# Nanobody variants against a DUF1844 domain-containing protein from Alphaproteobacteria

Target sequence: MSPDSSNEPVDVRLTADEALVLFDLLSRWTEGADVARPTPEMFETSAEPIALVGLLSQLQKQLVAPFERDFAEQVDRARARLMASYGEDFQLGA

Starting nanobody (both chains numbered sequentially): QVQLVETGGGLVQPGGSLRLSCTASGFISLGARSTWYRQAPGKQRELVAVILDLADRTNYTDSVRGRFTISRDNTKNMVYLQMNSLKPEDTAVYYCNVGRSKSWGQGTQVTVSS

The two are predicted to dock like this:
């Protein structure tokens, strides 16, 4: 197998619940009002938010749920399932 | 903080056209998802159109598909709804929303009547 070039895409597999929650999170972070979002000090460089926008773009290309009238309920159910699996007190770096 | 202002409504005859505009002041950006809803008297607010900004993908409720077009202008923080071939059933107050904002504007009345 040839190694990937720097321009080759990388495929990543997410569960439907993970994709939906990430879509919702990243969408809220781009909104700019009424929601908490990372300050610039949380990133080492702007490369990190650039990569996050890239992930959001791919989620927007693939997901159908954002177009459905029950989208908010689907997000809530996806969150509930993830929390049931990992605990409501789960934290990064804990 | 966030203010959504809908404009462009009015009285129009069946078959006519209107272009609705939504100004989102107080935002740094419109976020990734923008929507139009409508509410007719005595009915629940219903989703009309969605645009996903980065993918430039749109979708519509069945009753408006092919007649309405949602679009965005990110340089002006504007969301639009072009409404063609209007029917009496389209009579409603139209509301925009961005992201999952909890704030709603006053809406803009669209009345389609002969």
């Amino acid at each position: 197998m040839s190694p990937d070039s720097s321009n080759e895409p990388v495929d990543v597999r997410l569960t439907a619940d993970e994709a939906l929650v990430l879509f919702d999170l990243l969408s809220r972070w781009t909104e700019g009002a009424d929601v908490a979002r990372p300050t610039p000090e949380m990133f080492e460089t702007s490369a990190e938010p650039i990569a996050l926008v890239g992930l959001l773009s791919q989620l927007q290309k693939q997901l159908v749920a954002p177009f459905e009238r029950d989208f908010a309920e689907q997000v809530d159910r996806a969150r509930a399932r993830l929390m049931a699996s990992y605990g409501e007190d789960f934290q990064l770096g804990a | 903080q966030v203010q959504l202002v809908e404009t462009g409504g009015g009285l129009v005859q069946p078959g006519g056209s209107l272009r609705l505009s939504c100004t989102a002041s107080g935002f740094i950006s419109l976020g990734a998802r923008s929507t139009w809803y409508r509410q007719a008297p005595g009915k629940q607010r219903e989703l009309v159109a969605v645009i996903l900004d980065l993918a430039d993908r749109t979708n519509y409720t069945d009753s408006v598909r092919g007649r309405f077009t949602i679009s965005r202008d990110n340089t002006k923080n504007m969301v639009y709804l072009q409404m063609n071939s209007l029917k009496p059933e389209d009579t409603a107050v139209y509301y925009c929303n961005v992201g999952r904002s909890k704030s709603w504007g006053q809406g803009t009345q669209v009345t389609v009547s002969s």

All structures and outcomes below came from computational modelling and remain untested by experiment.

## A32F/L54N/T58S

According to the model, A32F/L54N/T58S probably lowered affinity sharply, and no reliable complex was obtained. In the starting template, CDR1 Ala32 lay against target Ser27, CDR2 Leu54 rested on target Val53, Leu56, Ser57 and Gln60, and Thr58 only grazed target Phe67. Phenylalanine may have crowded the first site, while asparagine offered a polar amide to a partly hydrophobic patch. These effects could not be separated.

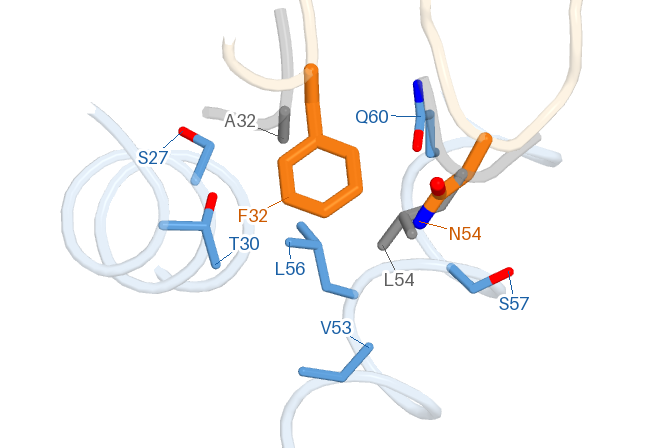
A32F and L54N near target Ser27, Thr30, Val53, Leu56, Ser57 and Gln60, with old side chains gray, new ones orange and target residues blue. The close-ups each come from a single predicted structure, whose polar contacts are dashed; the discussion ignores those that don't recur across predictions.

## G31S/L52Q/D53E/R57M

For G31S/L52Q/D53E/R57M, predicted affinity worsened greatly, with no dependable binding mode. Binder Leu52 had packed against target Gln60, Pro66 and Phe67, a largely nonpolar surface less suited to glutamine. Binder Arg57 had hydrogen-bonded to the backbone of target Gln60, Lys61 and Leu63, which a methionine side chain cannot do. Both were likelier causes than the changes at binder Gly31, which made little contact, or Asp53, which bonded through its backbone.

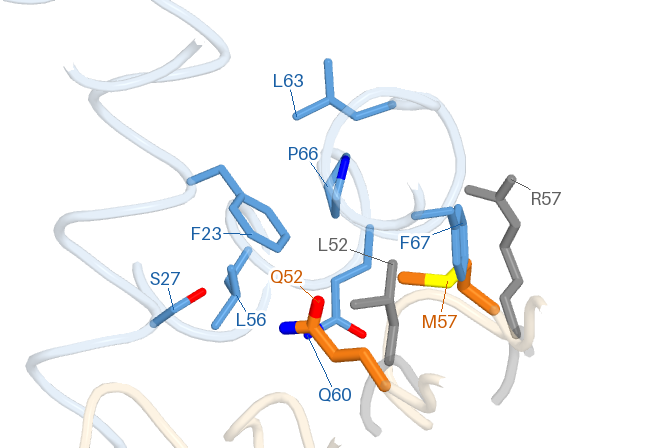
R57M and L52Q, laid onto the template's pose, near target Gln60, Leu63, Pro66 and Phe67.

## F27S/L54V/R57S/S101T

With F27S/L54V/R57S/S101T, the binder was expected to bind far less tightly, and its placement was uncertain. Binder Phe27 had covered target Ala33, whereas CDR3 Ser101 had merely brushed target Glu31. The changes shortened the side chains at binder positions 27, 54 and 57 together, so a combined loss of packing and hydrogen bonding was plausible.

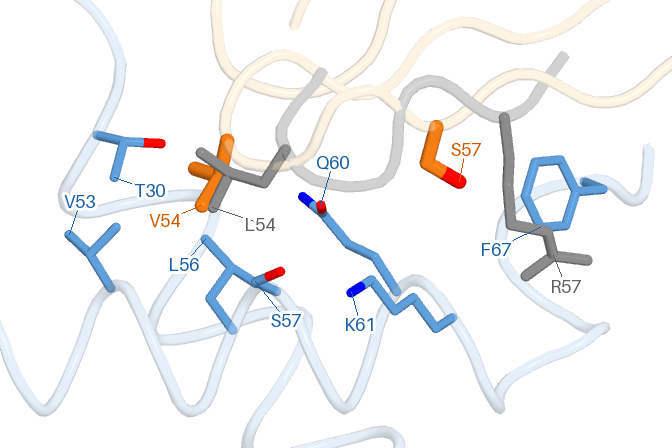
L54V and R57S near target Val53, Leu56, Ser57, Gln60, Lys61 and Phe67.

## I28T/A32I/D53T

As for I28T/A32I/D53T, modelled binding was essentially unaffected, and the template was kept. Binder Ile32 packed against target Thr30 and Leu56 instead of Ser27, and its backbone hydrogen bond moved from target Thr30 to Glu31. Binder Thr53 lost the backbone bond to target Gln60, Ser29 lost its bond to target Thr30, and position 28 remained peripheral. New packing may have offset the lost bonds.

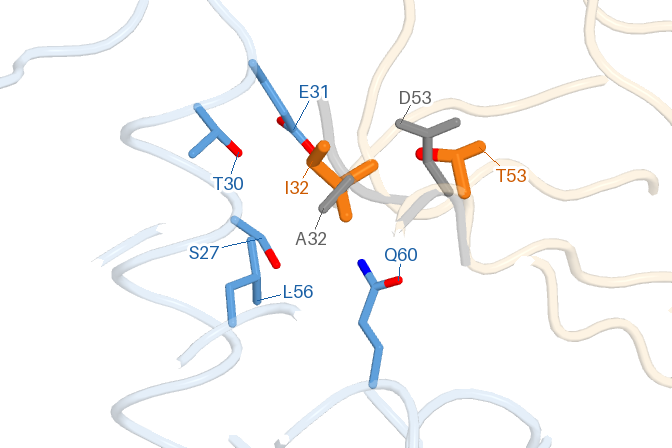
A32I and D53T near target Ser27, Thr30, Glu31, Leu56 and Gln60.

## G31R/R57S/S101D

After G31R/R57S/S101D, the binder was predicted to hold the target much more loosely than the template did, without a credible pose. Serine at binder position 57 was probably too short to reach the target backbone at Gln60, Lys61 and Leu63. The other changes placed opposite charges at binder positions that had lightly touched target Glu31, and their contributions were unresolved.

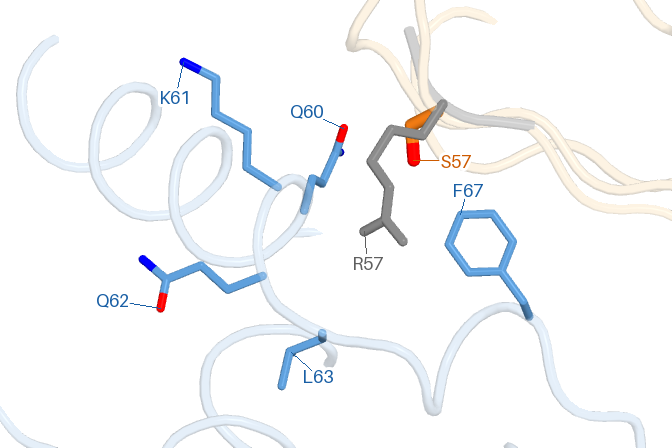
R57S, laid onto the template's pose, near target Gln60, Lys61, Gln62, Leu63 and Phe67.

## G26W/S29H/V98S/S101A

The model indicated that G26W/S29H/V98S/S101A probably left affinity about the same, and the changes were not retained. Binder Trp26 settled against target Gly32, and His29 packed on target Thr30 and Glu31 in place of the serine's hydrogen bond to Thr30. Binder positions 98 and 101 lost their faint contact with target Glu31. This edge of the interface appeared to tolerate larger residues without a net benefit.

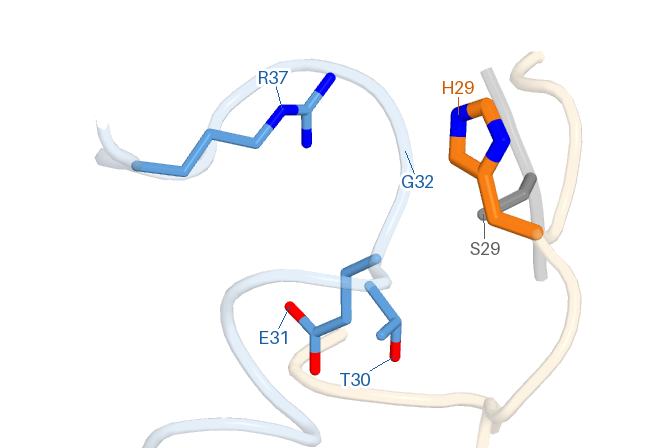
S29H near target Thr30, Glu31, Gly32 and Arg37.

## A55L

For A55L, computed affinity fell steeply, and no convincing complex remained. Binder Ala55 had nestled against target Gln60 and Lys61 while its backbone hydrogen-bonded to Gln60. Because this change was made alone, it suggested that CDR2 approached the target helix too closely here to accommodate leucine.

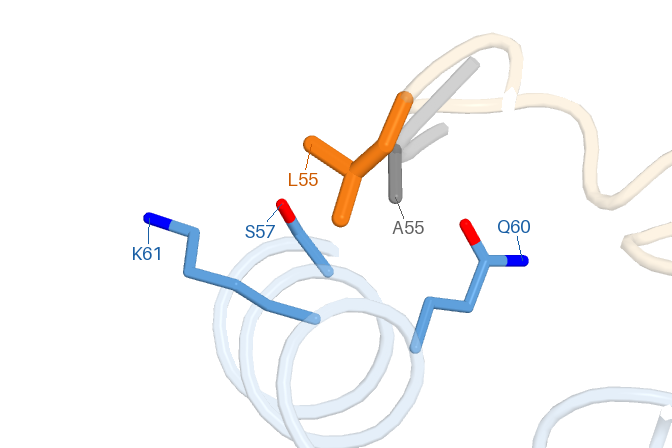
A55L near target Ser57, Gln60 and Lys61.

## I28T/S29G/L30Y/D53T

With I28T/S29G/L30Y/D53T, the binder was expected to bind more tightly, and this variant became the template. Binder Gly29 replaced the serine's bond to target Thr30 with a backbone-to-backbone hydrogen bond to target Glu31. Binder Tyr30 packed on target Thr30, where leucine had made no lasting contact. Binder Thr28 stayed marginal, and Thr53 kept the backbone bond to target Gln60. A flexible glycine beside an aromatic ring may have seated CDR1 better, although neither change was isolated.

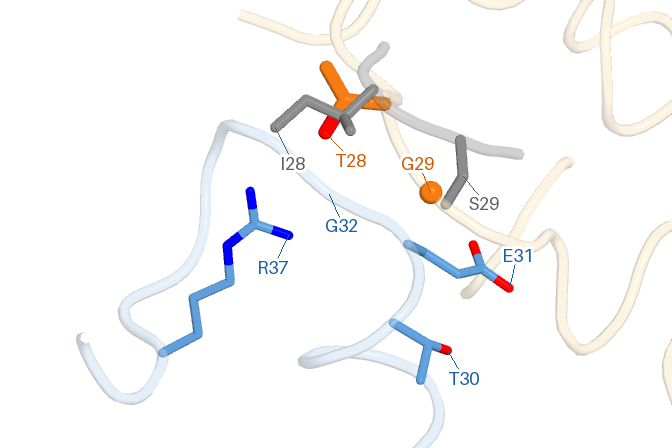
S29G and I28T near target Thr30, Glu31, Gly32 and Arg37.

## R57H

In the case of R57H, predicted binding suffered. Binder His57 still packed on target Lys61 and Phe67 but lost the arginine's hydrogen bonds to the backbone of target Gln60, Lys61 and Leu63. The bond from binder Thr53 to target Gln60 also disappeared. Arginine's long reach and guanidinium donors thus seemed to matter beyond packing, consistent with the earlier methionine and serine variants.

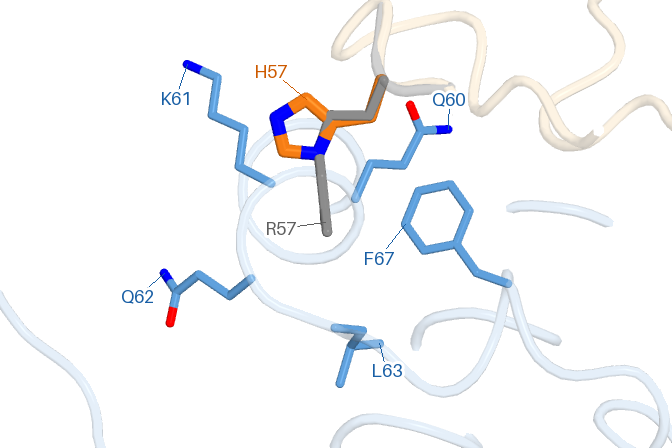
R57H near target Gln60, Lys61, Gln62, Leu63 and Phe67.

## F27K/Y30I/L52F

After F27K/Y30I/L52F, the modelled grip on the target was far weaker than the template's, and the binder could not be placed reliably. The changes removed the rings of binder Phe27 and Tyr30, which in this template lay on target Glu31 and Thr30, respectively. Phenylalanine kept binder position 52 hydrophobic but may have fitted poorly against target Pro66 and Phe67. No single cause could be assigned.

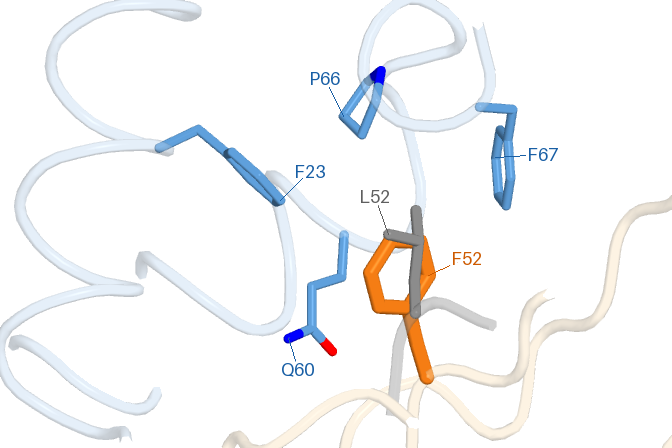
L52F near target Phe23, Gln60, Pro66 and Phe67.

## F27Y/T28V/V50A/L52E

By the model's estimate, F27Y/T28V/V50A/L52E probably reduced affinity severely, leaving no trustworthy pose. Binder Val50 and Leu52 had both packed on target Phe67. Alanine offered that ring less surface, and glutamate brought a charge that would be costly to bury. These seemed likelier liabilities than the added hydroxyl at binder position 27 or the change at the lightly engaged position 28.

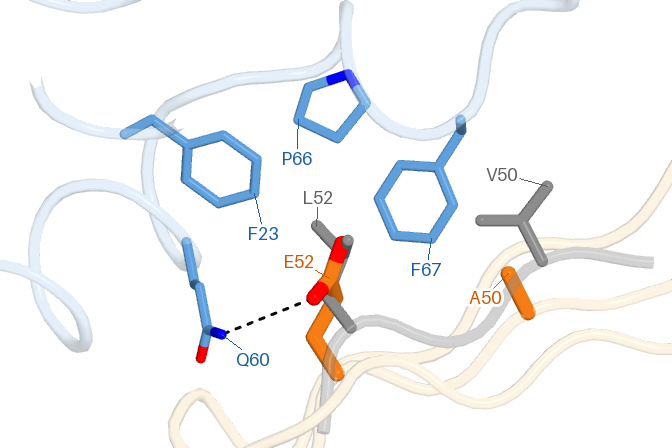
L52E and V50A near target Phe23, Gln60, Pro66 and Phe67.

## G29M/Y30W/L54R

For G29M/Y30W/L54R, predicted affinity worsened markedly, and the complex was poorly defined. Binder Leu54 had lain against target Leu56, Ser57 and Gln60, where a long, charged arginine may have been hard to accommodate. Added bulk at binder positions 29 and 30 could also have disturbed their contacts with target Glu31 and Thr30.

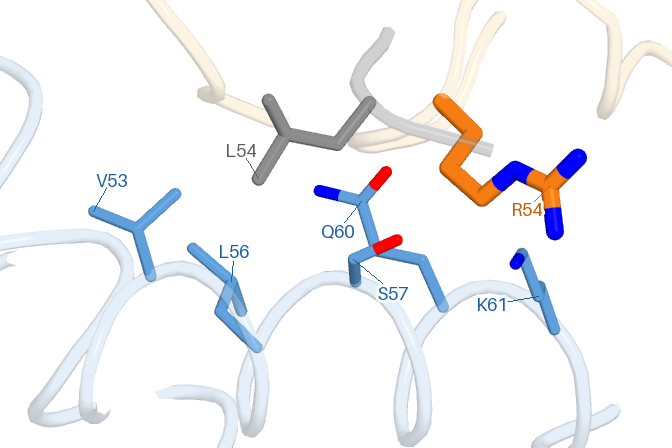
L54R, laid onto the template's pose, near target Val53, Leu56, Ser57, Gln60 and Lys61.

## G29V

With G29V, the binder was expected to bind less tightly. Binder Val29 lost the glycine's backbone bond to target Glu31 and made no persistent contact. Binder Tyr30 left target Thr30, and Ala32 lost both its packing on target Ser27 and its backbone bond, which in this template went to Gln60. New contacts from binder Thr28 to target Glu31 and from Gly31 to target Gln60 evidently did not compensate. Since histidine had been tolerated here in an earlier background, valine's β-branching may have mattered more than its size.

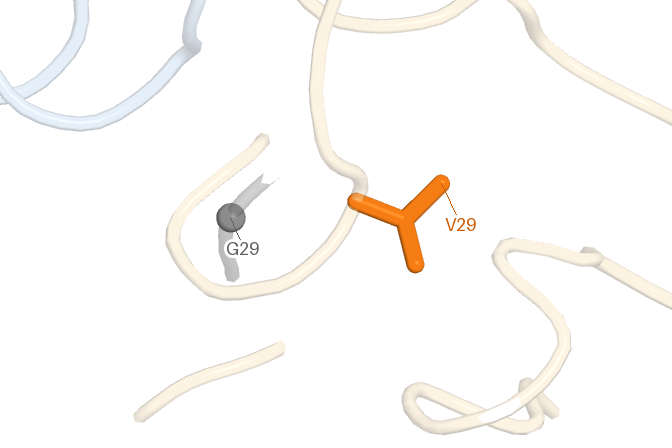
G29V, with the old binder laid onto the new pose and no target residue close enough to be drawn.

## G31P/L52D/L54S/T58I

As for G31P/L52D/L54S/T58I, computed binding suffered heavily, and no reliable arrangement emerged. Binder Leu52 and Leu54 both gave way to short polar residues, which presumably covered target Pro66, Phe67 and Leu56 poorly. Binder positions 31 and 58 had made little contact, although proline could also have distorted CDR1.

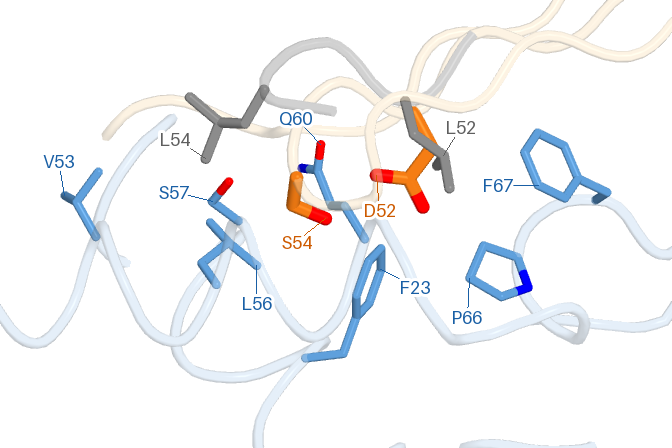
L54S and L52D, laid onto the template's pose, near target Leu56, Ser57, Gln60, Pro66 and Phe67.

## A32V

After A32V, the binder was predicted to hold the target more tightly than the template did, and the change was carried forward. Binder Val32 kept the alanine's contacts with target Ser27 and Gln60, added packing on target Thr30 and Glu31, and formed a backbone bond to Glu31. Nearby, binder Phe27 reached target Ala33, and the Thr28 backbone bonded to target Gly32 and Arg37. Bonds from binder Gln1 to target Asp34 and from Thr53 to target Gln60 were lost. Valine apparently filled a modest space, in keeping with the neutral isoleucine variant and the strongly disfavored phenylalanine variant, though both carried other changes.

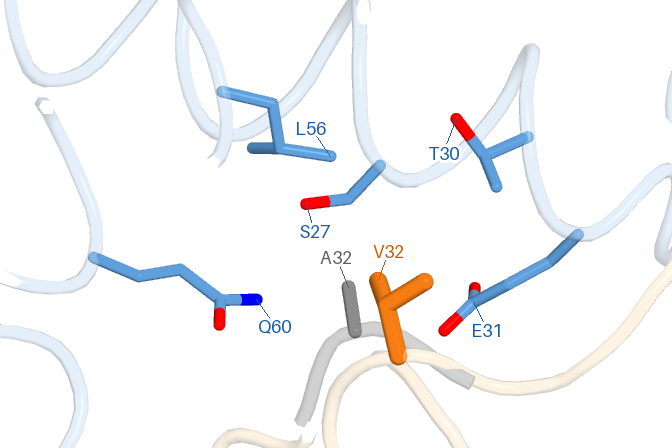
A32V near target Ser27, Thr30, Glu31, Leu56 and Gln60.

## F27I/G31I/S34L

According to the model, F27I/G31I/S34L probably raised affinity, and this variant became the template. Binder Ile27 stayed on target Ala33 but no longer packed on Glu31. Binder Ile31 only skimmed target Glu31, and Leu34 made no stable contact, so the changed residues did not themselves explain the gain. New packing appeared elsewhere, with binder Val2 on target Asp34, Val32 on target Leu56 and Val98 on target Glu31, suggesting an indirect adjustment of the loops.

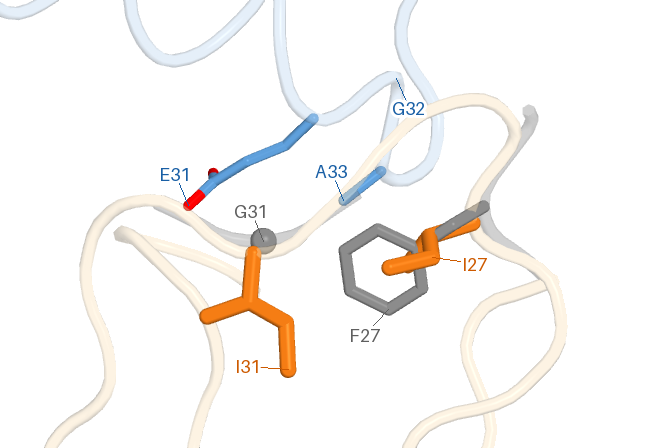
F27I and G31I near target Glu31, Gly32 and Ala33.

## Final design and interface preferences

The best design carried F27I/I28T/S29G/L30Y/G31I/A32V/S34L/D53T. It was predicted to bind far more tightly than the starting nanobody, and its interface was modelled with confidence.

Final sequence: QVQLVETGGGLVQPGGSLRLSCTASGITGYIVRLTWYRQAPGKQRELVAVILTLADRTNYTDSVRGRFTISRDNTKNMVYLQMNSLKPEDTAVYYCNVGRSKSWGQGTQVTVSS

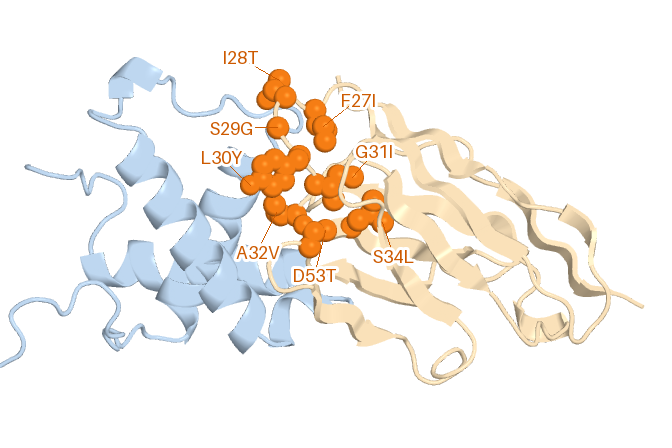
The whole final complex, with the target pale blue, the binder pale orange and side chains that differ from the start as orange spheres.

The predictions favored preserving the CDR2 contacts. Binder Val50, Leu52 and Asn59 surrounded target Phe67, and Leu54 rested on target Leu56, Ser57 and Gln60. Every variant that replaced either leucine fared much worse, although always alongside other changes. Single changes supported a small residue at binder position 55 and arginine at position 57, where it bonded to the target backbone at Gln60, Lys61 and Leu63.

In CDR1, the predictions favored close backbone pairing with target Thr30, Glu31 and Gly32, with glycine at binder position 29 and a compact hydrophobic valine at position 32. Binder Tyr30 and Ile27, each adopted with other changes, covered target Thr30 and Ala33. Binder Arg33 packed on target Phe23, Pro66 and Phe71, while Arg100 formed a salt bridge with target Asp24 despite lying near target Arg28 and Arg79. Neither binder arginine was varied, so their importance remained untested.

Overall, the predictions argued against polar or charged residues at binder positions 52 and 54, bulk at position 55, shorter side chains at position 57 and valine at position 29.